The target was riboflavin synthase from candidate-phylum bacteria: MFTGIIEEKGKIVSISRAKIQKITIRSDLEVQKGDSIAIQGICFTITEMAKSGFTVDVMRQTRGVTTLNQWRVGDYVNLERSLRISDRLGGHIMLGHVDEAGKLVRIKSNEYFFRMKSGNRPYVVPKGSVGINGVSLTIASIANTVFSVSLIPHTLNNTTLGLLRTGVLVNIEYDYLVKVLRKL

The starting binder was an antibody Fv: VH: EVQLVESGGGLVQPGGSLRLSCAASGFSVISYYIHWVRQAPGKGLEWVARIELSRGFTRYADSVKGRFTISADTSKNTAYLQMNSLRAEDTAVYYCARGGEREKGAENVFFYWGQGTLVTVSS VL: DIQMTQSPSSLSASVGDRVTITCRASQDDIELYPNNLAWYQQKPGKAPKLLIYWAYILESGVPSRFSGSGSGTDFTLTISSLQPEDFATYYCQQFRRRPLTFGQGTKVEIK

Predicted complex (target, then binder):
Amino acid sequence: MFTGIIEEKGKIVSISRAKIQKITIRSDLEVQKGDSIAIQGICFTITEMAKSGFTVDVMRQTRGVTTLNQWRVGDYVNLERSLRISDRLGGHIMLGHVDEAGKLVRIKSNEYFFRMKSGNRPYVVPKGSVGINGVSLTIASIANTVFSVSLIPHTLNNTTLGLLRTGVLVNIEYDYLVKVLRKL
Amino acid sequence: EVQLVESGGGLVQPGGSLRLSCAASGFSVISYYIHWVRQAPGKGLEWVARIELSRGFTRYADSVKGRFTISADTSKNTAYLQMNSLRAEDTAVYYCARGGEREKGAENVFFYWGQGTLVTVSS
Amino acid sequence: DIQMTQSPSSLSASVGDRVTITCRASQDDIELYPNNLAWYQQKPGKAPKLLIYWAYILESGVPSRFSGSGSGTDFTLTISSLQPEDFATYYCQQFRRRPLTFGQGTKVEIK
């Protein structure tokens, strides 16, 4: 379980092509084998320690729902370790279960606009929470299948959201509480 | 009000041992990184050690690795620095410091400092 | 290890002067994380005090005459109008990688 408060921008240093794909991340985060970690908002389990980081295994279904197929060696990724019982909840509750890869369609000043699948529209509420590439954000506006968030300088400087350009895909996780309430 | 109070400094001979304490109030030591930073007389600042108690991680500067041990006790809300095999170059004021909040991404920035405790290693 | 080099090592200034202190990191990796820098003020016989973190964010209670700027490997602390209480030693600190390292300090003295 995660909060959407990014601890580090890590760097992809290898992507294997084996039967089980492995991704190695350079990171100074204190982690160990068996820990859960969110990488660009995707929950992984650490399977190996590396000299200056860690390695995770990739499941096939993760590729189909996320931006993972676009990841390349040298890319930066948002990292967050799983919550401990003593941790403060800085953002909102996030599972690290990406719902879709959405597209950044417009940037206006500090406001970033994302297109979502129409079927997910009920999960987006005004002033509600959303996860973008693992970052907990507040929804600023909604029109049809496009919602916006306002990004402050701290977020732009300290997450991969500052690296985004119009036309790129991002991992979107909708608020789990809203999804549960909609099924009632 | 966040407070950190160091104690346990003093005069010790080379090869000796000393244990520093850092009593914390206004926050729980399990919720933040606790650091030790030292300053030799008339010199700059040197990071010494860090503990992330909630996850059980400790880290040390190369100059003290194998000789110093950082620890903490949640029941006393106190961090410690056990210093063994002390050398003259370990002579310094030792500060304990609390890192920033996780949501600020500044756990390795020293937001609160104690008053410091002097350790003198001399024959 | 990332070495932090401050310039100048000392300076003399009058109340009301604009003071600029620079800090340079020894490694290129800081360019990829341009804001992992903090600034501290230390008065004689006192513990350091945090002024700025993330290169430009003022800590609570720090006067607005203090500002930070820079990115990558080159960072600047500016005091727009020096006050009597600002005569102190200033340190930069990188927090991108272990070990955490400080600049050697810059002493600001009254002219």
């Amino acid at each position: 379980m995660f909060t959407g408060i990014i601890e580090e921008k890590g760097k992809i240093v290898s992507i294997s092509r084996a039967k089980i794909q492995k991704i190695t991340i350079r990171s100074d985060l204190e982690v160990q084998k068996g820990d859960s970690i969110a990488i660009q908002g995707i929950c992984f389990t650490i399977t190996e320690m590396a000299k200056s980081g860690f390695t995770v295994d990739v499941m096939r279904q993760t590729r189909g729902v996320t931006t993972l197929n676009q990841w390349r060696v040298g890319d930066y990724v948002n990292l967050e370790r799983s919550l401990r019982i003593s941790d403060r909840l800085g953002g909102h509750i996030m599972l690290g279960h990406v719902d879709e890869a959405g597209k950044l369609v417009r940037i206006k000043s500090n406001e970033y606009f994302f297109r979502m699948k129409s079927g997910n529209r009920p999960y987006v509420v005004p002033k509600g929470s959303v996860g973008i590439n693992g970052v907990s954000l507040t929804i600023a506006s909604i029109a049809n299948t496009v919602f916006s968030v306002s990004l402050i300088p701290h977020t732009l400087n300290n997450t991969t959201l500052g690296l985004l350009r119009t036309g790129v895909l991002v991992n979107i996780e909708y608020d789990y509480l809203v999804k549960v309430l909609r099924k009632l | 009000e966040v407070q950190l109070v160091e104690s346990g400094g003093g005069l010790v001979q080379p090869g000796g041992s000393l244990r520093l304490s850092c009593a914390a109030s206004g926050f729980s030591v399990i919720s933040y990184y606790i650091h030790w930073v030292r300053q030799a007389p008339g010199k700059g600042l040197e990071w010494v050690a860090r503990i992330e108690l909630s996850r059980g991680f400790t880290r040390y500067a190369d100059s003290v690795k194998g000789r110093f041990t950082i620890s903490a006790d949640t029941s006393k809300n106190t961090a410690y620095l056990q210093m063994n095999s002390l050398r003259a170059e370990d002579t310094a004021v030792y500060y304990c410091a609390r890192g920033g909040e996780r949501e600020k991404g500044a756990e390795n920035v020293f937001f609160y400092w104690g008053q410091g405790t002097l350790v003198t290693v001399s024959s | 290890d990332i070495q932090m080099t401050q310039s100048p090592s000392s300076l003399s200034a009058s109340v009301g002067d604009r003071v600029t202190i620079t800090c340079r990191a020894s490694q290129d990796d800081i360019e990829l994380y341009p804001n992992n820098l903090a600034w501290y003020q230390q008065k004689p016989g006192k513990a350091p005090k945090l002024l700025i973190y993330w290169a430009y964010i003022l800590e609570s209670g720090v006067p607005s005459r203090f500002s930070g700027s820079g990115s990558g490997t080159d960072f600047t602390l500016t005091i727009s109008s020096l006050q009597p209480e600002d005569f102190a030693t200033y340190y930069c600190q990188q927090f991108r990688r272990r070990p955490l390292t400080f600049g050697q300090g810059t002493k600001v003295e009254i002219k």

The site combined an acidic stretch around target Glu7, an acidic loop bearing Asp28 and Glu30, a mixed-charge segment from Glu80 to Arg88, and a helix presenting His154, Asn157 and Asn158. Numbering runs sequentially along each chain, and residues without a heavy-chain or light-chain label belong to the target. Every structure and binding outcome here was computed, not measured. Each candidate was compared with the reference, the best design up to that point.

The first candidate put threonine in place of both heavy-chain Ser54, which grazed Arg84 and Ser86, and light-chain Ile57, which rested against His154. Predicted affinity fell sharply. No reliable complex emerged, leaving the cause unclear.

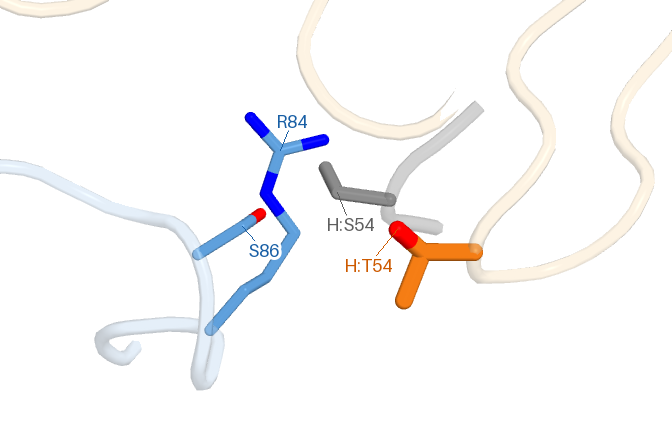
Threonine (orange) in place of heavy-chain Ser54 (gray), with target Arg84 and Ser86 (blue). Only one of the repeated predictions is pictured each time, with dashes for its possible hydrogen bonds; only those that persist from model to model count as bonds in the text.

Next came aspartate in place of heavy-chain Phe57, which lay against Glu30 and Val31, and lysine in place of heavy-chain Arg102, which formed salt bridges with Glu7, Glu80 and Asp87. The pair was predicted to impair binding severely and gave no dependable pose. Aspartate may have repelled Glu30, while lysine is less able than arginine to engage several carboxylates.

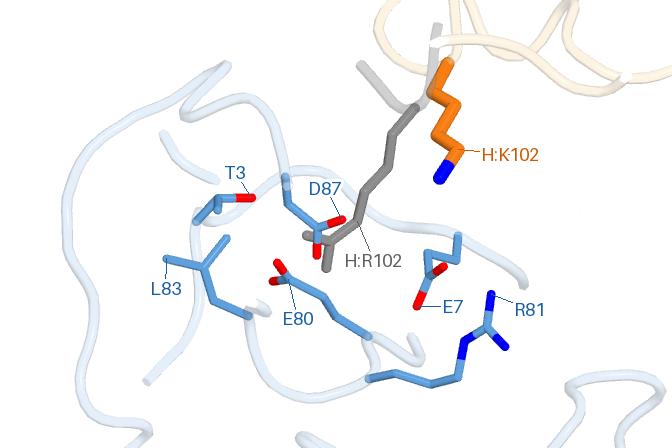
Lysine in place of heavy-chain Arg102, with target Glu7, Glu80 and Asp87.

Aspartate in place of heavy-chain Ser31, which brushed Ser86, accompanied leucine in place of light-chain Tyr56, which hydrogen-bonded to Asn157 and the Pro153 backbone. A large fall in predicted affinity followed. The antibody could not be placed reliably, perhaps because leucine lacks a hydroxyl for bonding to the helix.

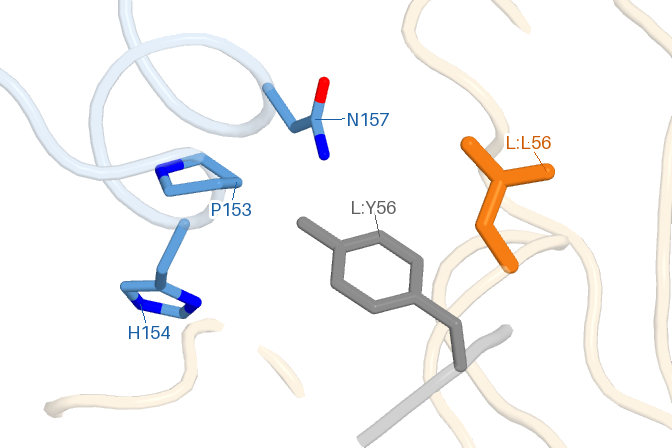
Leucine in place of light-chain Tyr56, with target Pro153, His154 and Asn157.

The fourth candidate carried leucine in place of heavy-chain Ser54, beside Arg84 and Ser86, and phenylalanine in place of light-chain Asn35, which touched Asn157. Predicted affinity fell steeply. With no trustworthy pose, a poor fit of larger nonpolar groups against polar surfaces remained only a guess.

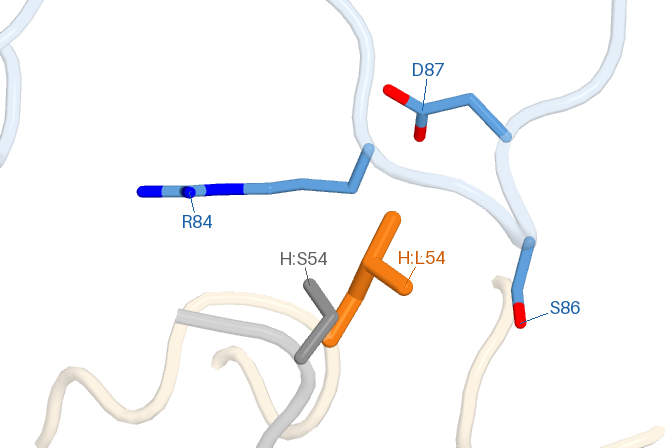
Leucine in place of heavy-chain Ser54, with target Arg84, Ser86 and Asp87.

Heavy-chain Arg55 lay against Arg81 and Arg84 despite their shared charge, while bonding to Asp87 and the Ser82 backbone. Tyrosine in its place, with leucine in place of light-chain Ile57 beside His154, was predicted to impair binding greatly. The pose became uncertain; the Asp87 salt bridge may have been worth more than any relief from repulsion.

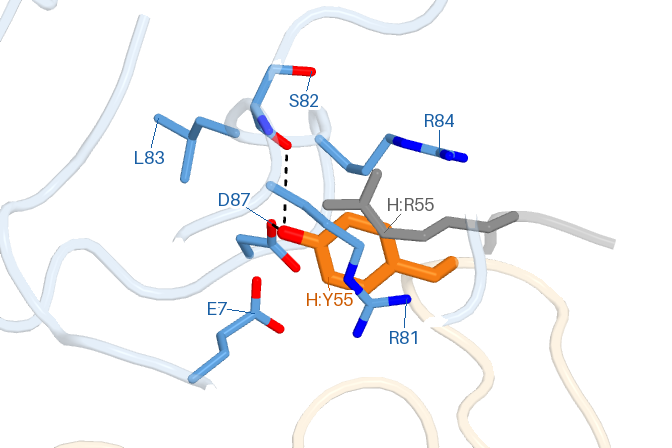
Tyrosine in place of heavy-chain Arg55, with target Arg81, Ser82, Arg84 and Asp87.

The sixth candidate had tyrosine in place of heavy-chain Lys104, which scarcely reached His154, and tryptophan in place of light-chain Leu32, which touched Tyr76. Predicted affinity rose, and this became the reference. The new tyrosine nestled against Ile6, His154, Asn158 and Thr159, its backbone hydrogen-bonding to those of Ile6 and Glu7. The tryptophan spread across Lys11, Arg26 and Tyr76. These broad aromatic contacts probably outweighed the losses, which included the salt bridges from heavy-chain Arg102 to Glu7 and Glu80.

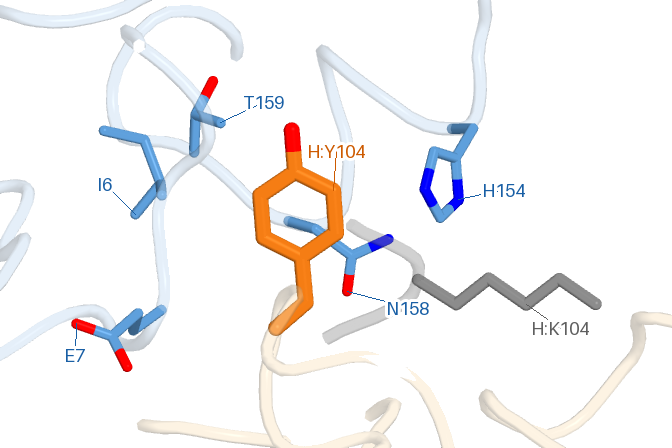
Tyrosine in place of heavy-chain Lys104, with the old binder laid onto the new pose near target Ile6, Glu7 and His154.

Isoleucine was then tried in place of heavy-chain Arg59, a salt-bridge partner of Glu30, with tryptophan in place of heavy-chain Tyr104, between Ile6 and the helix. Predicted affinity fell. Isoleucine still touched Glu30 but could not pair with its charge, and tryptophan kept the packing but lost the backbone bond to Glu7. Either loss could have been responsible.

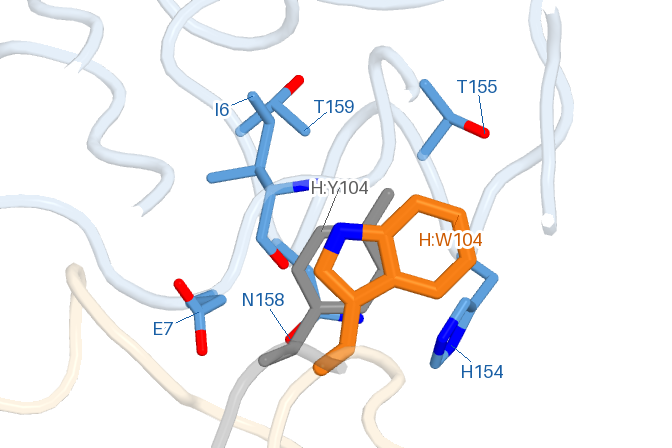
Tryptophan in place of heavy-chain Tyr104, with target Ile6, Glu7, His154 and Asn158.

The eighth candidate put glutamate in place of heavy-chain Tyr33, now only skimming Glu30 and Arg81, and lysine in place of heavy-chain Arg59, which paired with Glu30. These mutations were predicted to impair binding badly. No credible complex formed, possibly because an added acid near Glu30 coincided with a shorter partner for it.

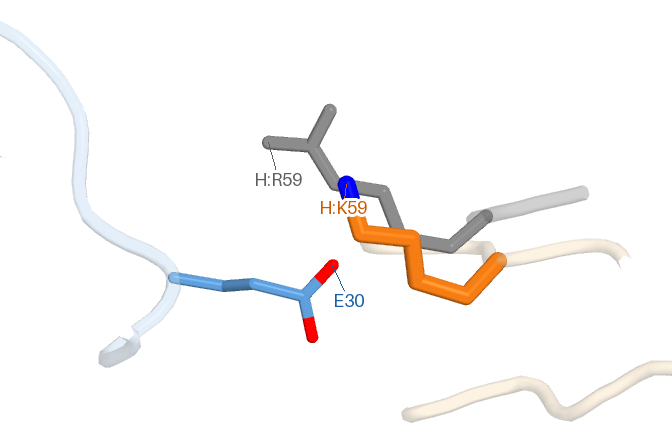
Lysine in place of heavy-chain Arg59, with target Glu30.

Aspartate in place of heavy-chain Glu52, which bridged to Arg81, came with phenylalanine in place of light-chain Trp32, which covered Lys11, Arg26 and Tyr76. Predicted affinity fell a long way. Phenylalanine kept those contacts, whereas aspartate lost the bridge and sat near the negative Glu30, suggesting that the acid's length mattered. Heavy-chain Tyr104 also lost much of its packing.

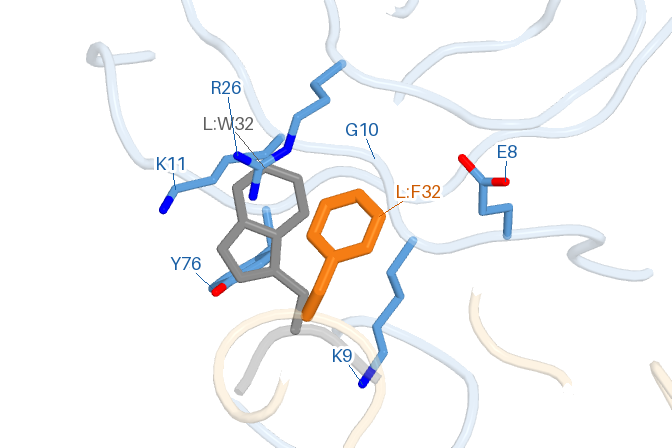
Phenylalanine in place of light-chain Trp32, with target Lys11, Arg26 and Tyr76.

The tenth candidate put aspartate in place of both heavy-chain Arg102, then paired with Asp87 near Arg81, and light-chain Tyr33, which lay on Glu8 and Lys9 and bonded to the latter's backbone. The fall in predicted affinity was large. Heavy-chain Asp102 faced Glu7 and Asp87, probably repelling them, while light-chain Asp33 hardly reached the target.

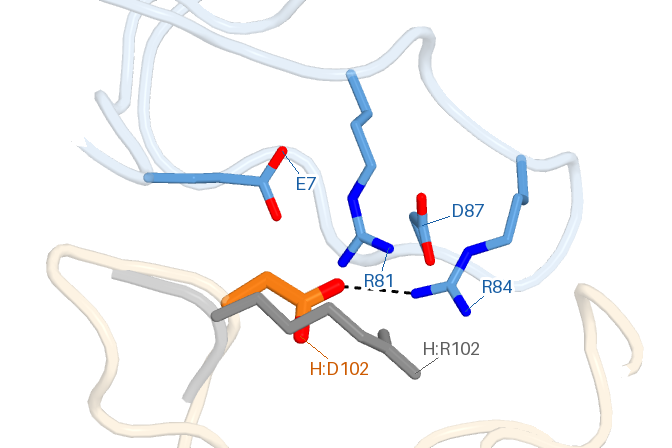
Aspartate in place of heavy-chain Arg102, with target Glu7, Arg81 and Asp87.

Light-chain Arg96 grazed Asp28, while light-chain Arg98 hydrogen-bonded to it and bridged to Glu30. With lysine in place of the former and tyrosine in place of the latter, predicted affinity fell sharply. Lysine remained peripheral and tyrosine found no lasting contact, so the lost grip on the acidic loop seemed the likelier cause.

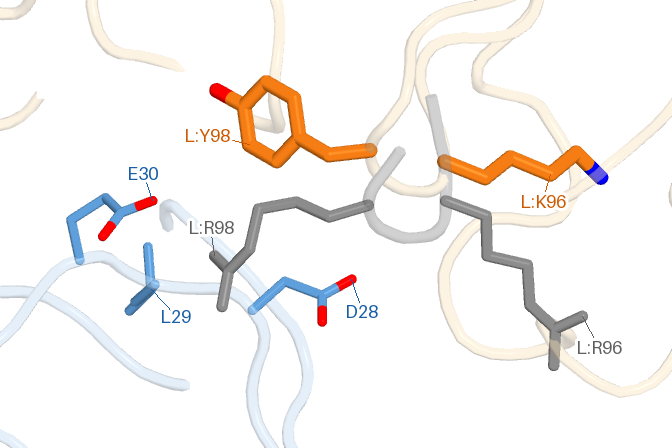
Tyrosine in place of light-chain Arg98 and lysine in place of light-chain Arg96, with target Asp28, Leu29 and Glu30.

The twelfth candidate combined phenylalanine in place of heavy-chain Tyr33, at the fringe of Glu30 and Arg81, with aspartate in place of heavy-chain Glu52, the partner of Arg81. It was predicted to impair binding severely, and no reliable pose resulted. Both candidates with this shortened acid had fared poorly, which implicated it without isolating it.

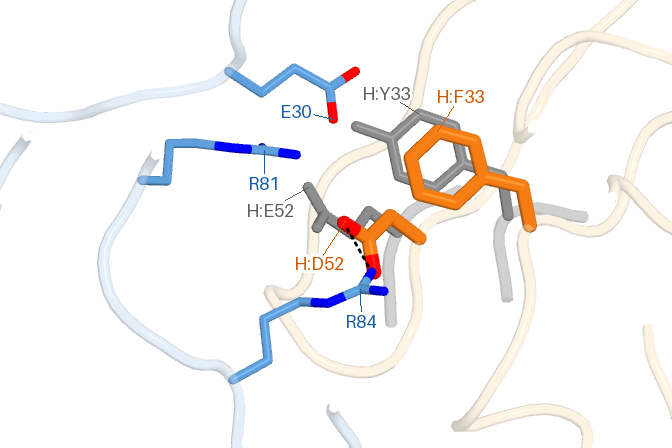
Aspartate in place of heavy-chain Glu52 and phenylalanine in place of heavy-chain Tyr33, with target Glu30, Arg81 and Arg84.

Glutamate in place of heavy-chain Arg55, which bonded to Ser82 and Asp87, was paired with serine in place of heavy-chain Tyr104, which contacted Ile6 and the helix. Predicted affinity fell steeply, and the binding mode was unresolved. Glutamate might have repelled Asp87, and serine was presumably too small to replace the ring.

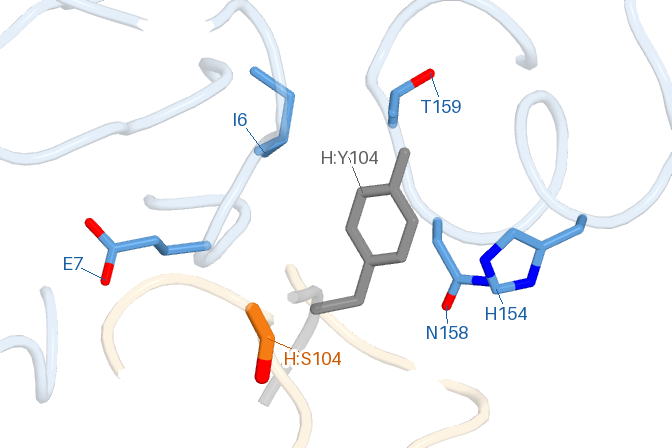
Serine in place of heavy-chain Tyr104, laid onto the earlier design's pose near target Ile6, His154 and Asn158.

The fourteenth candidate had aspartate in place of light-chain Glu31, which brushed Tyr76, and histidine in place of light-chain Tyr33, on Glu8 and Lys9. The pair was predicted to improve binding and joined the reference. Histidine preserved the tyrosine's contacts, as aspartate there had not, suggesting that a ring suited this spot. Light-chain Asp31 settled against Tyr76 and bonded through its backbone to Lys9, perhaps seating the loop better. The heavy chain also picked up contacts with Arg81, Ser86 and Arg88.

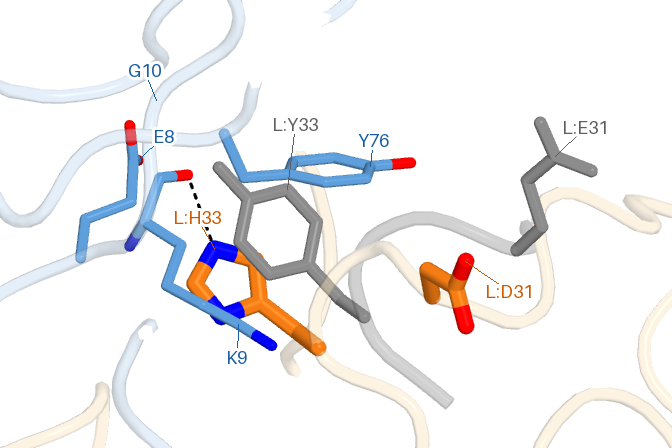
Histidine in place of light-chain Tyr33 and aspartate in place of light-chain Glu31, with target Glu8, Lys9 and Tyr76.

Glycine then went in place of heavy-chain Ser54, which skimmed Ser86 and Asp87, and alanine in place of heavy-chain Arg55, which engaged Arg81, Ser82, Arg84 and Asp87. Predicted affinity fell heavily, leaving no convincing complex. Alanine could hardly have supplied the arginine's contacts, and glycine may have loosened the loop.

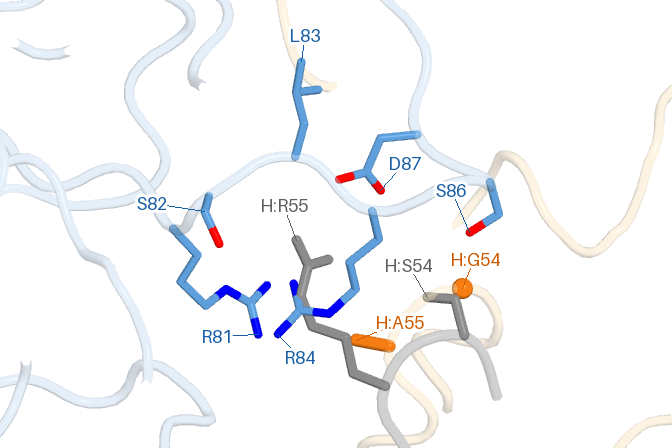
Alanine in place of heavy-chain Arg55 and glycine in place of heavy-chain Ser54, with target Arg81, Arg84 and Asp87.

The sixteenth candidate put tyrosine in place of heavy-chain Glu107, which sat near Glu7, and lysine in place of light-chain Asn36, which grazed Asn158. Predicted affinity rose, making this the reference. Tyrosine hydrogen-bonded to Glu7, and heavy-chain Arg102 regained Glu80 and bonded to Thr3, while lysine stayed marginal. Exchanging charge repulsion for a hydrogen bond was the likeliest explanation, though neither mutation was tried alone.

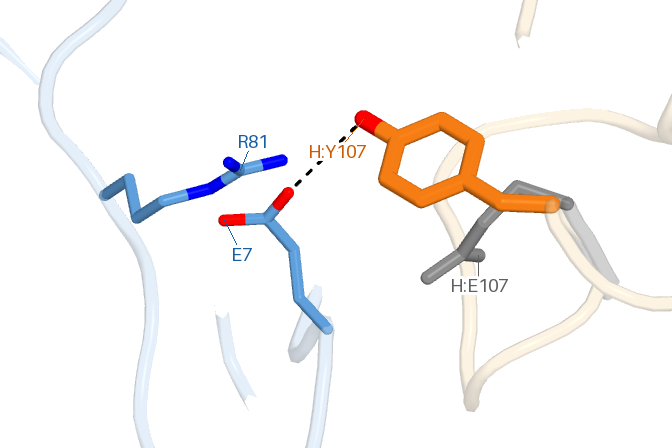
Tyrosine in place of heavy-chain Glu107, with target Glu7 and Arg81.

Aspartate in place of heavy-chain Gly105, whose backbone bonded to that of Glu7, accompanied glycine in place of light-chain Arg97, which bridged to Asp28 near Arg26. The combination was predicted to impair binding. Aspartate kept the backbone bond but lay near Glu8, glycine gave up the salt bridge, and neighboring backbone bonds to Glu7 and Asp28 disappeared. Repulsion and lost anchoring may both have contributed.

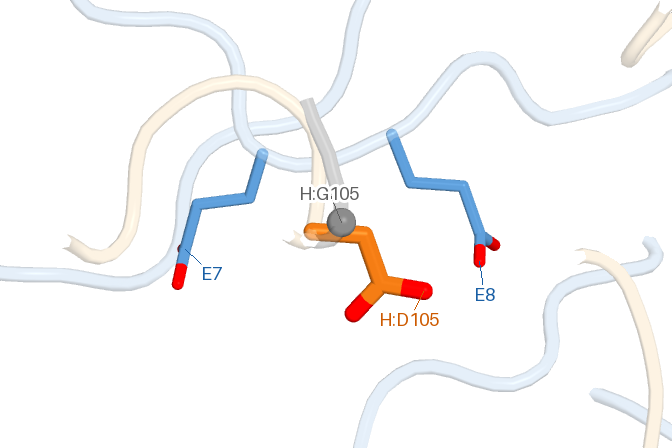
Aspartate in place of heavy-chain Gly105, with target Glu7 and Glu8.

The sixteenth candidate was the best overall, with predicted affinity far above the start. It carried heavy-chain Tyr104 and Tyr107, and light-chain Asp31, Trp32, His33 and Lys36.

Its sequence was: VH: EVQLVESGGGLVQPGGSLRLSCAASGFSVISYYIHWVRQAPGKGLEWVARIELSRGFTRYADSVKGRFTISADTSKNTAYLQMNSLRAEDTAVYYCARGGEREYGAYNVFFYWGQGTLVTVSS VL: DIQMTQSPSSLSASVGDRVTITCRASQDDIDWHPNKLAWYQQKPGKAPKLLIYWAYILESGVPSRFSGSGSGTDFTLTISSLQPEDFATYYCQQFRRRPLTFGQGTKVEIK

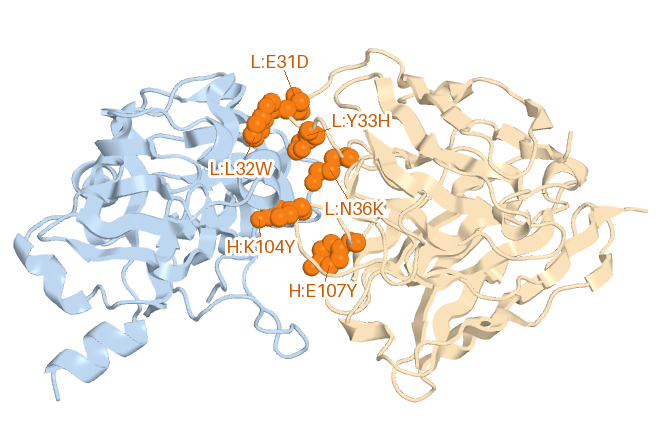
The final complex, with the target pale blue, the binder pale orange and the mutated side chains as orange spheres.

Because mutations came in pairs, single-position preferences remained inferences. The predictions favored aromatic side chains that added packing or hydrogen bonds: heavy-chain Tyr104 between target Ile6 and the helix, heavy-chain Tyr107 at target Glu7, and rings at light-chain positions 32 and 33 around target Lys9. They also favored long charged side chains: heavy-chain Arg55 and Arg102 toward target Asp87, Glu7 and Glu80, heavy-chain Glu52 toward target Arg81, and heavy-chain Arg59 with light-chain Arg97 and Arg98 along the acidic loop. Designs that kept heavy-chain Phe57 on that loop and light-chain Tyr56 on the helix fared better too. The predictions disfavored shortening or removing those salt-bridge partners, stripping rings from packed positions, and placing new acids beside target Glu7, Glu8, Glu30 or Asp87.